The target is a DRBM domain-containing protein from Agaricomycetes.

Target sequence: MSSVDQWRMELNNYLQRSQQTGILSWEVTSSGPPHARIWTAVAYIRGVEYGHASASTSAGAKEEAARQTLSALRAERAGY

Starting antibody Fv, with the heavy chain (HC) and light chain (LC) each numbered sequentially: VH: QITLKESGPTLVKPTQTLTLTCTFSGFPFSTPGIRMSWIRQPPGKALEWLASINVRDKKRYNPSLKSRLTVTKDTSKNQVVLTMTNMDPVDTATYYCAREKGFYIEYWGQGTLVTVSS VL: DIQMTQSPSSLSTSVGDRVTITCRASQDILKNVAWYQQKPGKAPKLLIYDADRLYSGVASRFSGSGSGTDFTFTISSLQPEDVATYFCQQDENYPYTFGQGTKLEIK

Computed backbone of the complex, before any changes:
Amino acid sequence: MSSVDQWRMELNNYLQRSQQTGILSWEVTSSGPPHARIWTAVAYIRGVEYGHASASTSAGAKEEAARQTLSALRAERAGY
Amino acid sequence: QITLKESGPTLVKPTQTLTLTCTFSGFPFSTPGIRMSWIRQPPGKALEWLASINVRDKKRYNPSLKSRLTVTKDTSKNQVVLTMTNMDPVDTATYYCAREKGFYIEYWGQGTLVTVSS
Amino acid sequence: DIQMTQSPSSLSTSVGDRVTITCRASQDILKNVAWYQQKPGKAPKLLIYDADRLYSGVASRFSGSGSGTDFTFTISSLQPEDVATYFCQQDENYPYTFGQGTKLEIK
């Protein structure tokens, strides 16, 4: 299984099962020199920050932020 | 044990700036979905959500009051501070510090009544 | 801003009666409603979230239902300790907004 977009895909599937796919939004920024950029991604669920990560690519930052978001949403559903 | 406690003046004159501090403990502020927020309730009226802040300094303000509100934090002291400028008698209310988790307000402080009068 | 219109504004009924309070949102908010109890001089207490989910430690006589714009809060059998003001709150979008409340009293 490819890890390139595994968590974004699983997060979207999770939200789709609860008919909430329209509530996910992203804030993606970068910093540093052009050949050594650091990308930061923030995942919002209805305007609430659930994921925040940085990586060498925007896709990598989004993947980790998605993993954090899905983990937190699952914990809330389970009552933890 | 989770605790939230408001502190600050209980009487403010019109045009003055109100500064309220919430001191909290008993939970990791870094938990996803957690924000500290300020909510007020004028005597006999509905609650009004004012502002929130998370651990990464993401701030939200009620748009009707945004020009008068500032929320800040001091993580070393476990404090969140609300500043509200140009106070008016209509701002007389009980002010609550609260913890939001996900999309609901799970814990509330005891509240502090702030009276704005000359 | 999303307006929450709550009714009735006050209600007087007897111990053991079923109590129904309604809340209408000015736009579709799915199930993004919470219900709070506030006793005189006290801070609100969360009872119901996501329209119909009972918060931990809350008595089972409290319940909620609805989706879209119309929401209902129910006490199946009123107890003396349930005398309070009850509020709905939408959490669909900022700013979060509240109903004006229903003051519940016992005859």
């Amino acid at each position: 299984m490819s890890s390139v977009d595994q968590w974004r895909m699983e997060l979207n599937n999770y939200l789709q099962r609860s008919q909430q796919t329209g509530i996910l939004s992203w804030e993606v920024t970068s910093s540093g020199p052009p050949h050594a950029r650091i990308w930061t991604a923030v995942a919002y669920i209805r305007g609430v920050e659930y994921g925040h990560a940085s990586a060498s690519t925007s896709a990598g930052a989004k993947e980790e932020a998605a993993r954090q978001t899905l983990s937190a949403l699952r914990a809330e559903r389970a009552g933890y | 044990q989770i605790t939230l406690k408001e502190s600050g003046p209980t009487l403010v004159k019109p045009t003055q700036t109100l500064t309220l501090t919430c001191t909290f403990s008993g939970f990791p502020f870094s938990t996803p979905g957690i924000r500290m927020s300020w909510i007020r309730q004028p005597p006999g009226k509905a609650l009004e959500w004012l502002a929130s802040i998370n651990v990464r300094d993401k701030k939200r303000y009620n748009p009707s009051l945004k020009s008068r509100l500032t929320v800040t934090k001091d993580t070393s002291k476990n404090q969140v501070v609300l500043t509200m400028t140009n106070m008016d008698p209509v701002d007389t209310a009980t002010y609550y510090c609260a913890r939001e988790k996900g999309f609901y307000i799970e814990y509330w402080g005891q509240g502090t009544l702030v009276t704005v009068s000359s | 801003d999303i307006q929450m219109t709550q009714s009735p504004s006050s209600l007087s009924t007897s111990v053991g009666d079923r109590v129904t309070i309604t809340c209408r949102a000015s736009q579709d908010i799915l199930k993004n409603v919470a219900w709070y109890q506030q006793k005189p001089g006290k801070a609100p207490k969360l009872l119901i979230y996501d329209a119909d989910r009972l918060y931990s430690g809350v008595a089972s006589r409290f319940s909620g239902s609805g989706s879209g714009t119309d929401f209902t809060f129910t006490i199946s059998s009123l107890q003396p300790e349930d005398v309070a003001t009850y509020f709905c709150q939408q959490d669909e979008n900022y700013p979060y907004t509240f109903g004006q409340g229903t003051k519940l009293e016992i005859k």

All structures and binding effects here come from computational prediction, and none has been measured in an experiment.

Trial 1 makes HC P32W and HC R60N. HC P32 rests against target A72, while HC R60 lies against target G47 and hydrogen-bonds to its backbone. Predicted binding is weaker, so the starting design remains the parent sequence, the best so far and the one each trial builds on. The variant cannot be placed reliably on the target, and either mutation could be responsible.

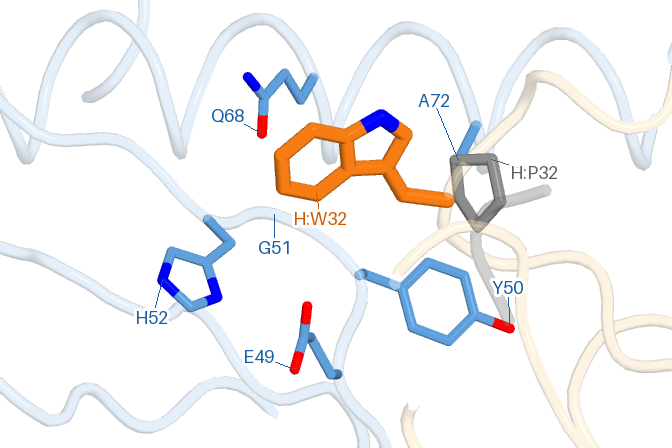
HC P32W near target E49, Y50 and A72, with the old side chain in gray, the new one in orange and target residues in blue. Here and below, any dashes link polar atoms that lie close in one sampled model; a bond that most other predictions lack is treated as absent in the text.

Trial 2 pairs HC R60Q with HC F103L. The arginine bonds to the backbone of target G47, and the phenylalanine, in CDR-H3, nestles against target I45, R46 and V48. Predicted affinity decreases sharply, and no clear binding geometry emerges. Both replacements are smaller, so they may fall short of those partners.

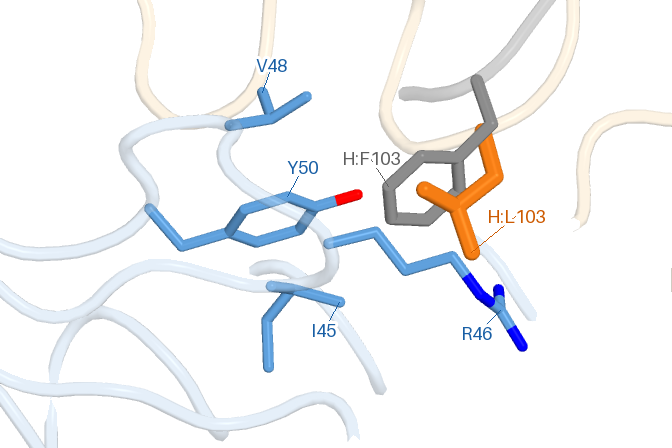
HC F103L beside target I45, R46, V48 and Y50.

Trial 3 moves to the light chain with LC R53D and LC E92Y. LC R53 sits near another positive charge, target R77, and LC E92 grazes target R46. The pair is expected to hurt a great deal. There is no dependable structure to explain why, but removing an acid near target R46 may outweigh any relief of charge repulsion.

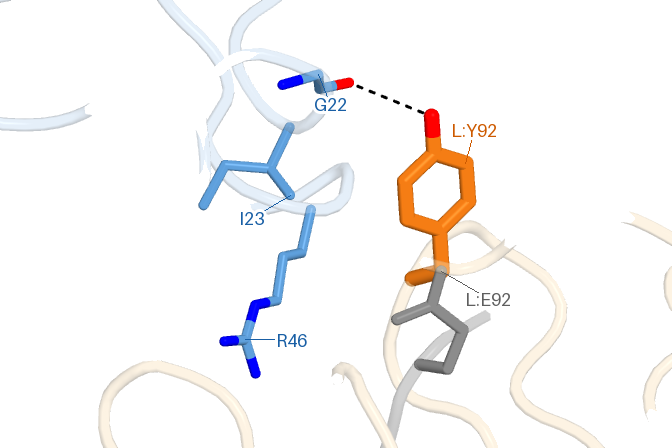
LC E92Y with target G22, I23 and R46.

In trial 4, HC F103S replaces the ring lying on target I45, R46 and V48, and LC Y94T replaces one that brushes target G47 and V48. Predicted binding is much weaker. The bound arrangement is uncertain, though small polar side chains would probably cover this largely nonpolar patch poorly.

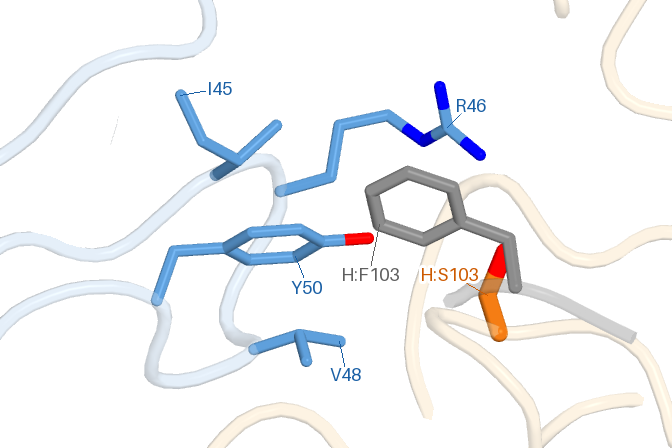
HC F103S overlaid on the parent pose, near target I45, R46 and V48.

Trial 5 combines HC R35I and HC G102F. HC R35 leans on target V48, while HC G102 makes only glancing contact with target V48, Y50 and E76. The result is a large decrease in predicted affinity. Without a trustworthy model of the complex, the cost cannot be assigned to either the branched isoleucine or the added ring.

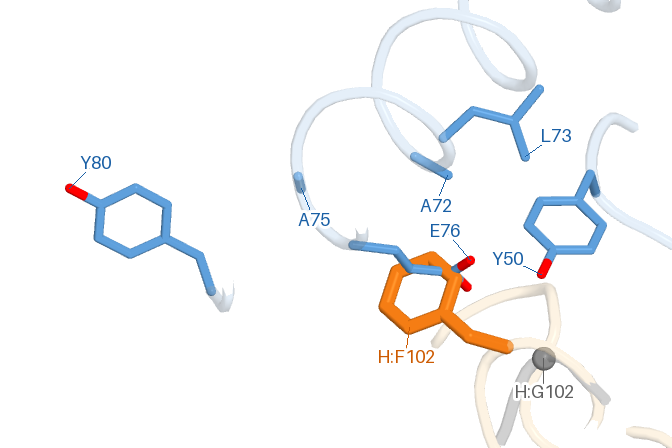
HC G102F overlaid on the parent pose, near target Y50, A72 and E76.

Trial 6 tests HC R60Y with HC F103A, changing the hydrogen-bond donor to target G47 and the ring against target I45, R46 and V48. Predicted binding is far weaker, with no settled pose. Alanine keeps only a methyl group where the phenylalanine was, so lost packing is a plausible contributor.

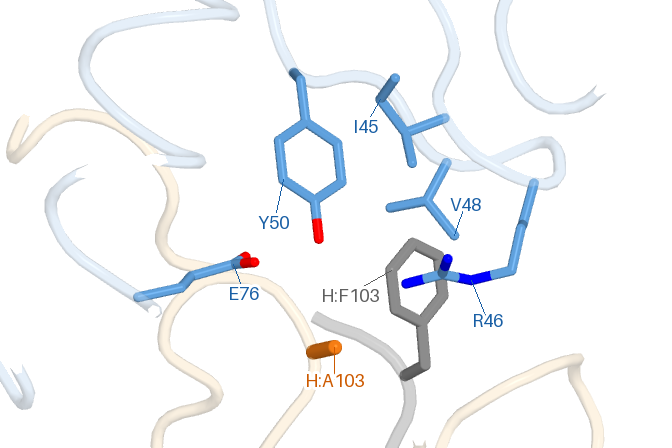
HC F103A among target I45, R46, V48 and Y50.

Trial 7 puts glutamine at two positions, with HC R56Q and HC F103Q. HC R56, in CDR-H2, forms a salt bridge with target E49 and touches target H52, while HC F103 covers the patch around target V48. These mutations are expected to hurt badly. Their contacts are unresolved, but glutamine offers neither a positive charge nor a broad nonpolar face, which may explain the loss.

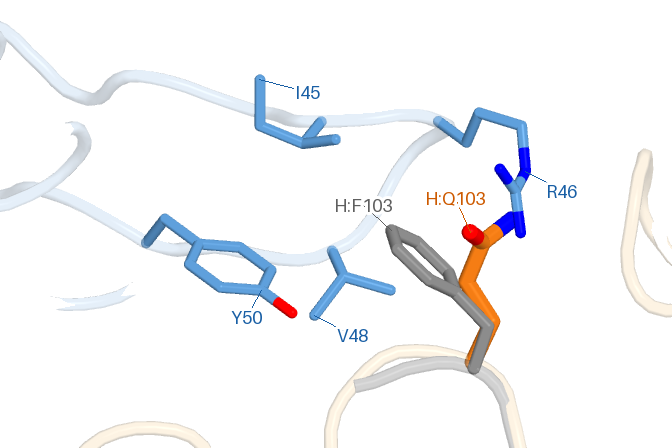
HC F103Q overlaid on the parent pose, beside target I45, R46 and V48.

Trial 8 tries HC F103V and LC Y94W. The phenylalanine contacts target I45, R46 and V48, and the tyrosine skims target G47 and V48. Predicted affinity decreases steeply, and the complex is again poorly defined. Hydrophobic character alone may be insufficient at HC 103, although every replacement there has come with a second mutation.

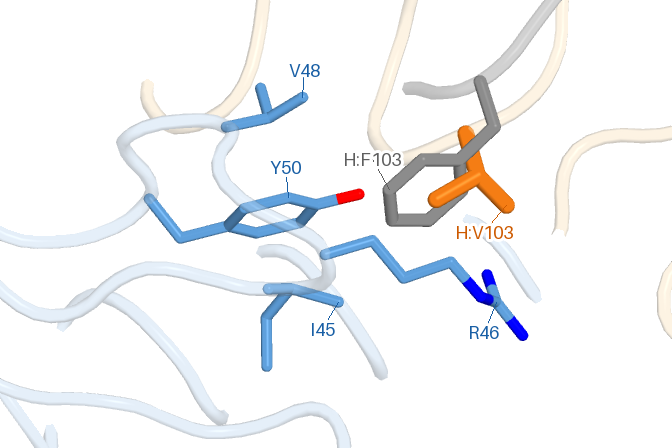
HC F103V next to target I45, R46, V48 and Y50.

Trial 9 makes HC N54L and HC R56K. Both original residues engage target E49, the asparagine through a hydrogen bond and the arginine through a salt bridge. Predicted binding is much weaker, without a reliable pose. Leucine's side chain cannot hydrogen-bond, and lysine keeps the charge but lacks arginine's flat, forked tip, so either could loosen the hold on target E49.

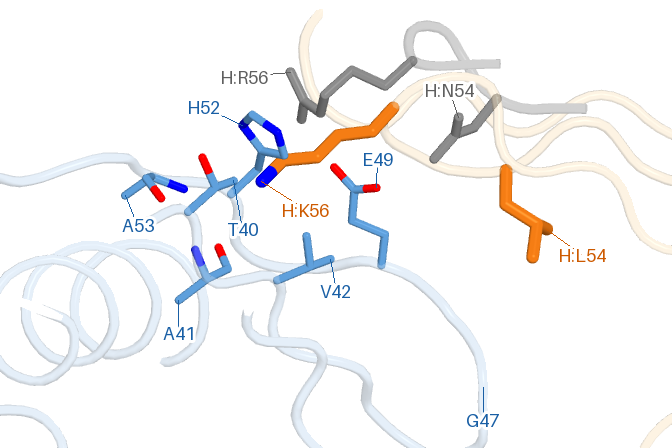
HC N54L and HC R56K overlaid on the parent pose, near target E49 and H52.

Trial 10 changes CDR-H3 with HC E100Q and HC G102Y. HC E100 has no consistent target contact, and HC G102 only grazes target V48, Y50 and E76. Predicted affinity increases greatly, and this variant becomes the parent sequence.

HC Y102 now packs against target Y50, while HC Q100 still has no steady partner on the target. Elsewhere, LC E92 gains a backbone hydrogen bond to target R46. HC P32 loses target A72, HC F103 loses target I45, and the backbone bond between HC G33 and target E49 disappears. The new aromatic packing is a likely benefit, though removing the charge at HC 100 may matter too. In hindsight, the trouble in trial 5 was probably not just the presence of a ring at HC 102.

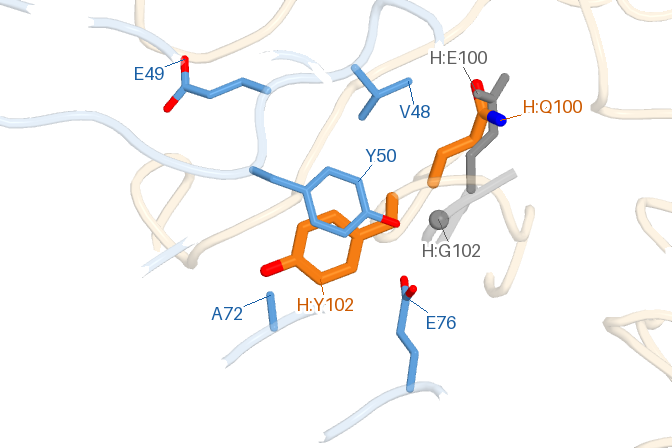
HC G102Y and HC E100Q with target V48, Y50, A72 and E76.

Trial 11 introduces LC N32L and LC R53Y. In the new parent sequence, LC N32 hydrogen-bonds to target R46, and LC R53 to the backbone of target R77. The combination is expected to hurt severely. No convincing complex results, but leucine cannot reproduce the asparagine's polar contact, which is one possible cause.

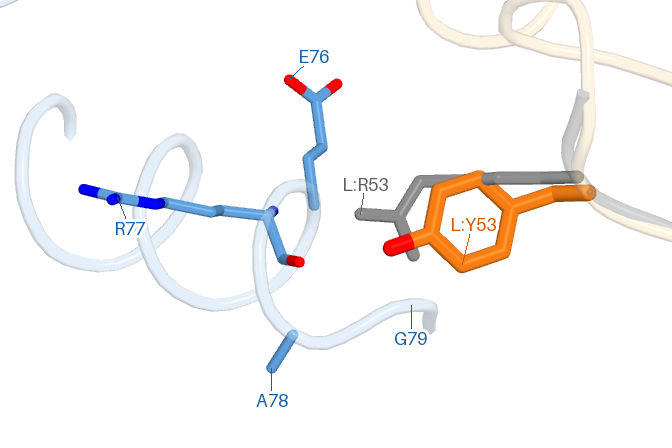
LC R53Y overlaid on the parent pose, near target E76, R77, A78 and G79.

Trial 12 couples HC R56N with LC E92L. Each original residue forms a salt bridge, HC R56 with target E49 and LC E92 with target R46. Predicted binding is far weaker, and the antibody's placement becomes uncertain. Neutral replacements would give up both charge pairs, a likely source of the penalty.

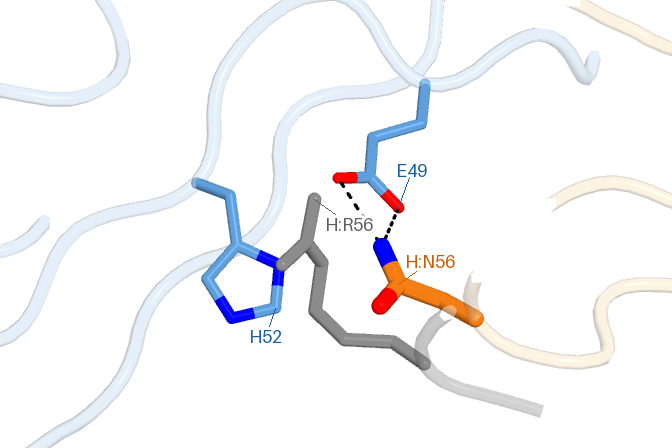
HC R56N beside target E49 and H52.

In trial 13, the mutations are HC G33K and LC N32Q. The glycine lightly touches target E49, and the asparagine hydrogen-bonds to target R46. Predicted affinity decreases substantially, with no firm structure to inspect. Lysine may not fit where glycine sat, or glutamine's extra carbon may push its amide out of position.

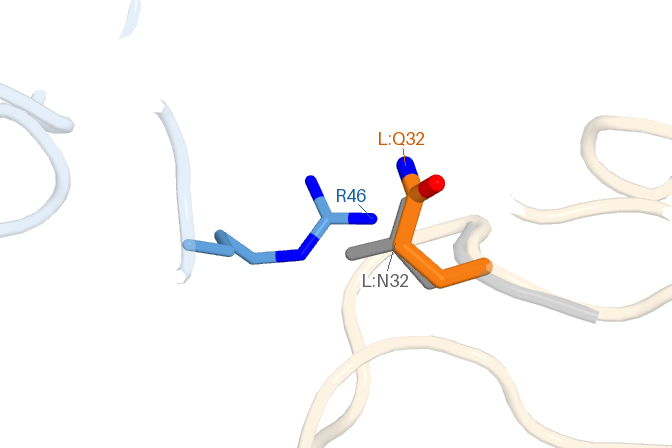
LC N32Q overlaid on the parent pose, next to target R46.

Trial 14 brings together HC R35Q and LC Y49F. HC R35 rests on target V48, while LC Y49, a framework residue, just reaches target G79 and Y80. The pair is expected to help, and both mutations join the parent sequence.

LC F49 packs against target Y80, and HC Q35 keeps only a faint contact with target V48. Nearby, HC R60 settles against target G47 and HC F103 regains target I45, while LC R53 bonds to the backbone of target E76. Dropping the hydroxyl may let the ring sit closer to target Y80, and a shorter side chain at HC 35 may give its neighbors room.

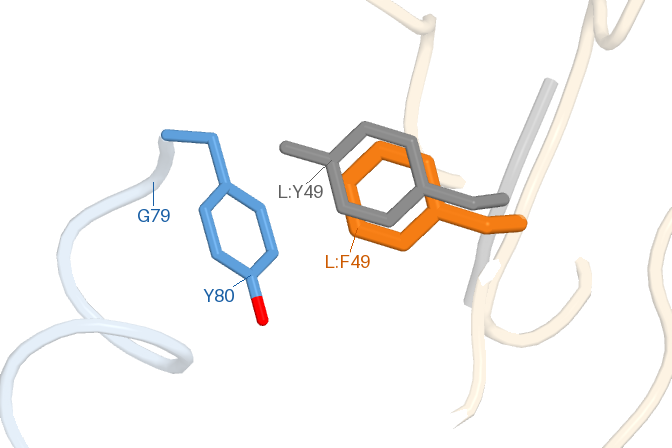
LC Y49F with target G79 and Y80.

Trial 15 makes HC K101Y and HC Y104M in CDR-H3. The lysine has no stable target contact, whereas the tyrosine lies against target Y80. Predicted binding is stronger, so the parent sequence takes on both mutations.

HC Y101 now packs against target Y80, which HC M104 only brushes. LC L30 picks up target Q20, and LC R53 loses its contacts with target R77. The loop may present a ring to target Y80 more favorably from position 101, though neither mutation is tested alone.

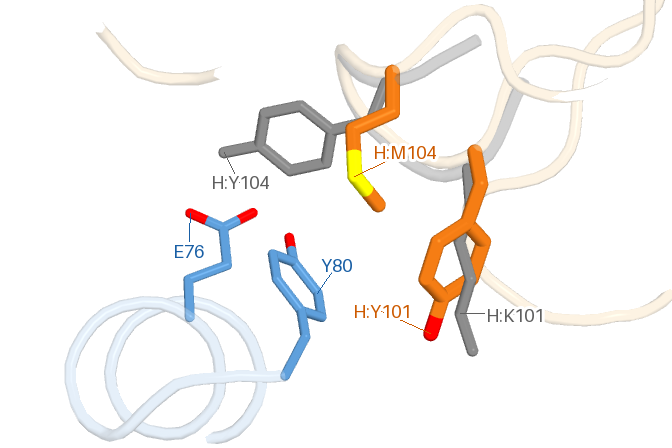
HC K101Y and HC Y104M near target E76 and Y80.

Trial 16 tests HC Y102F and LC D91Y. HC Y102 contacts target Y50 and A72, while LC D91 holds target R46 through a salt bridge and a backbone hydrogen bond. Predicted affinity decreases. HC F102 keeps target Y50 but not A72, LC Y91 hardly meets target R46, and LC N32 stops packing against that arginine. The weakened grip on target R46 is a likely cause, though the missing hydroxyl at HC 102 may contribute.

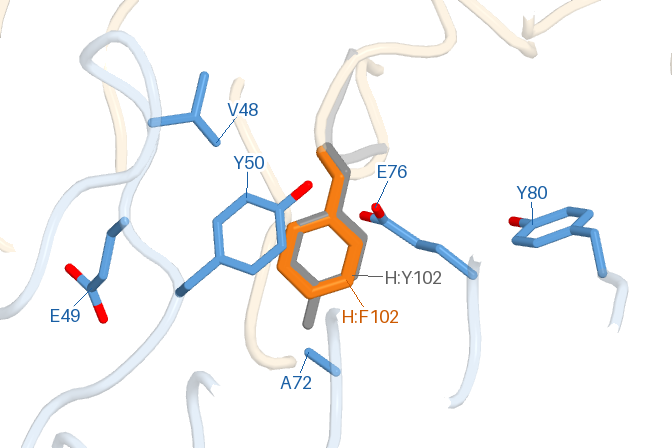
HC Y102F among target V48, Y50, A72 and E76.

Trial 17 pairs HC R56H with LC D91Y, changing the residues that form salt bridges with target E49 and R46, respectively. Predicted binding is weaker than for the parent sequence. HC H56 still touches target H52 but loses target E49, LC Y91 again makes little contact with target R46, and LC L30 leaves target Q20. The two missing charge pairs plausibly account for the result.

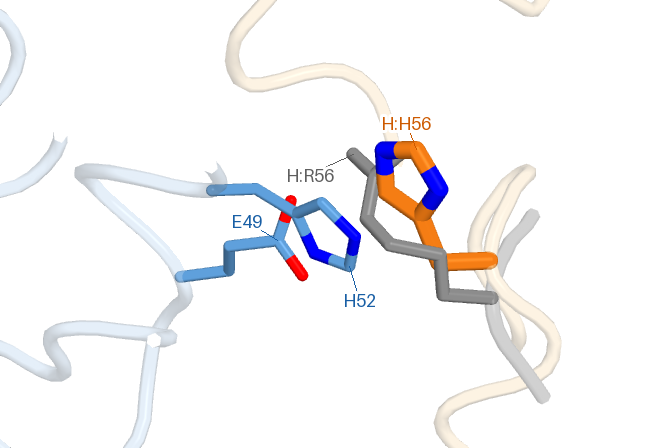
HC R56H alongside target E49 and H52.

The best design overall comes from trial 15, with much stronger predicted binding than the start and a confidently modelled interface. It carries HC R35Q, E100Q, K101Y, G102Y and Y104M, together with LC Y49F.

Final sequence: VH: QITLKESGPTLVKPTQTLTLTCTFSGFPFSTPGIQMSWIRQPPGKALEWLASINVRDKKRYNPSLKSRLTVTKDTSKNQVVLTMTNMDPVDTATYYCARQYYFMIEYWGQGTLVTVSS VL: DIQMTQSPSSLSTSVGDRVTITCRASQDILKNVAWYQQKPGKAPKLLIFDADRLYSGVASRFSGSGSGTDFTFTISSLQPEDVATYFCQQDENYPYTFGQGTKLEIK

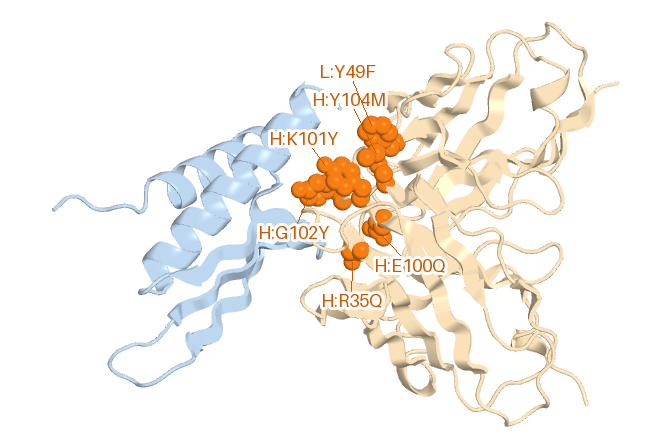
The whole final complex, with the target in pale blue, the binder in pale orange and side chains that differ from the start as orange spheres.

The predictions favor a binder that gives two charged target residues well-matched partners. Target R46 takes acids at LC 91 and LC 92, plus a hydrogen bond from asparagine at LC 32. Target E49 takes arginine at HC 56 and asparagine at HC 54. In support, HC R60 and LC Y94 bond to the backbone of target G47, and HC K58 pairs with target E27 while resting on target Y44.

They also favor aromatic rings over the neighboring surface. Phenylalanine at HC 103 covers target I45, R46, V48 and Y50, tyrosine at HC 102 meets target Y50 and A72, and HC Y101 and LC F49 both pack against target Y80. Neutral glutamine is accommodated at HC 35 and HC 100.

The changes to avoid, by these predictions, are shrinking HC F103, shortening HC R56 or HC R60, and replacing the polar partners of target R46 and E49 with hydrophobic or aromatic side chains. Because every trial changes two residues, this overall pattern is better supported than the preference at any single position.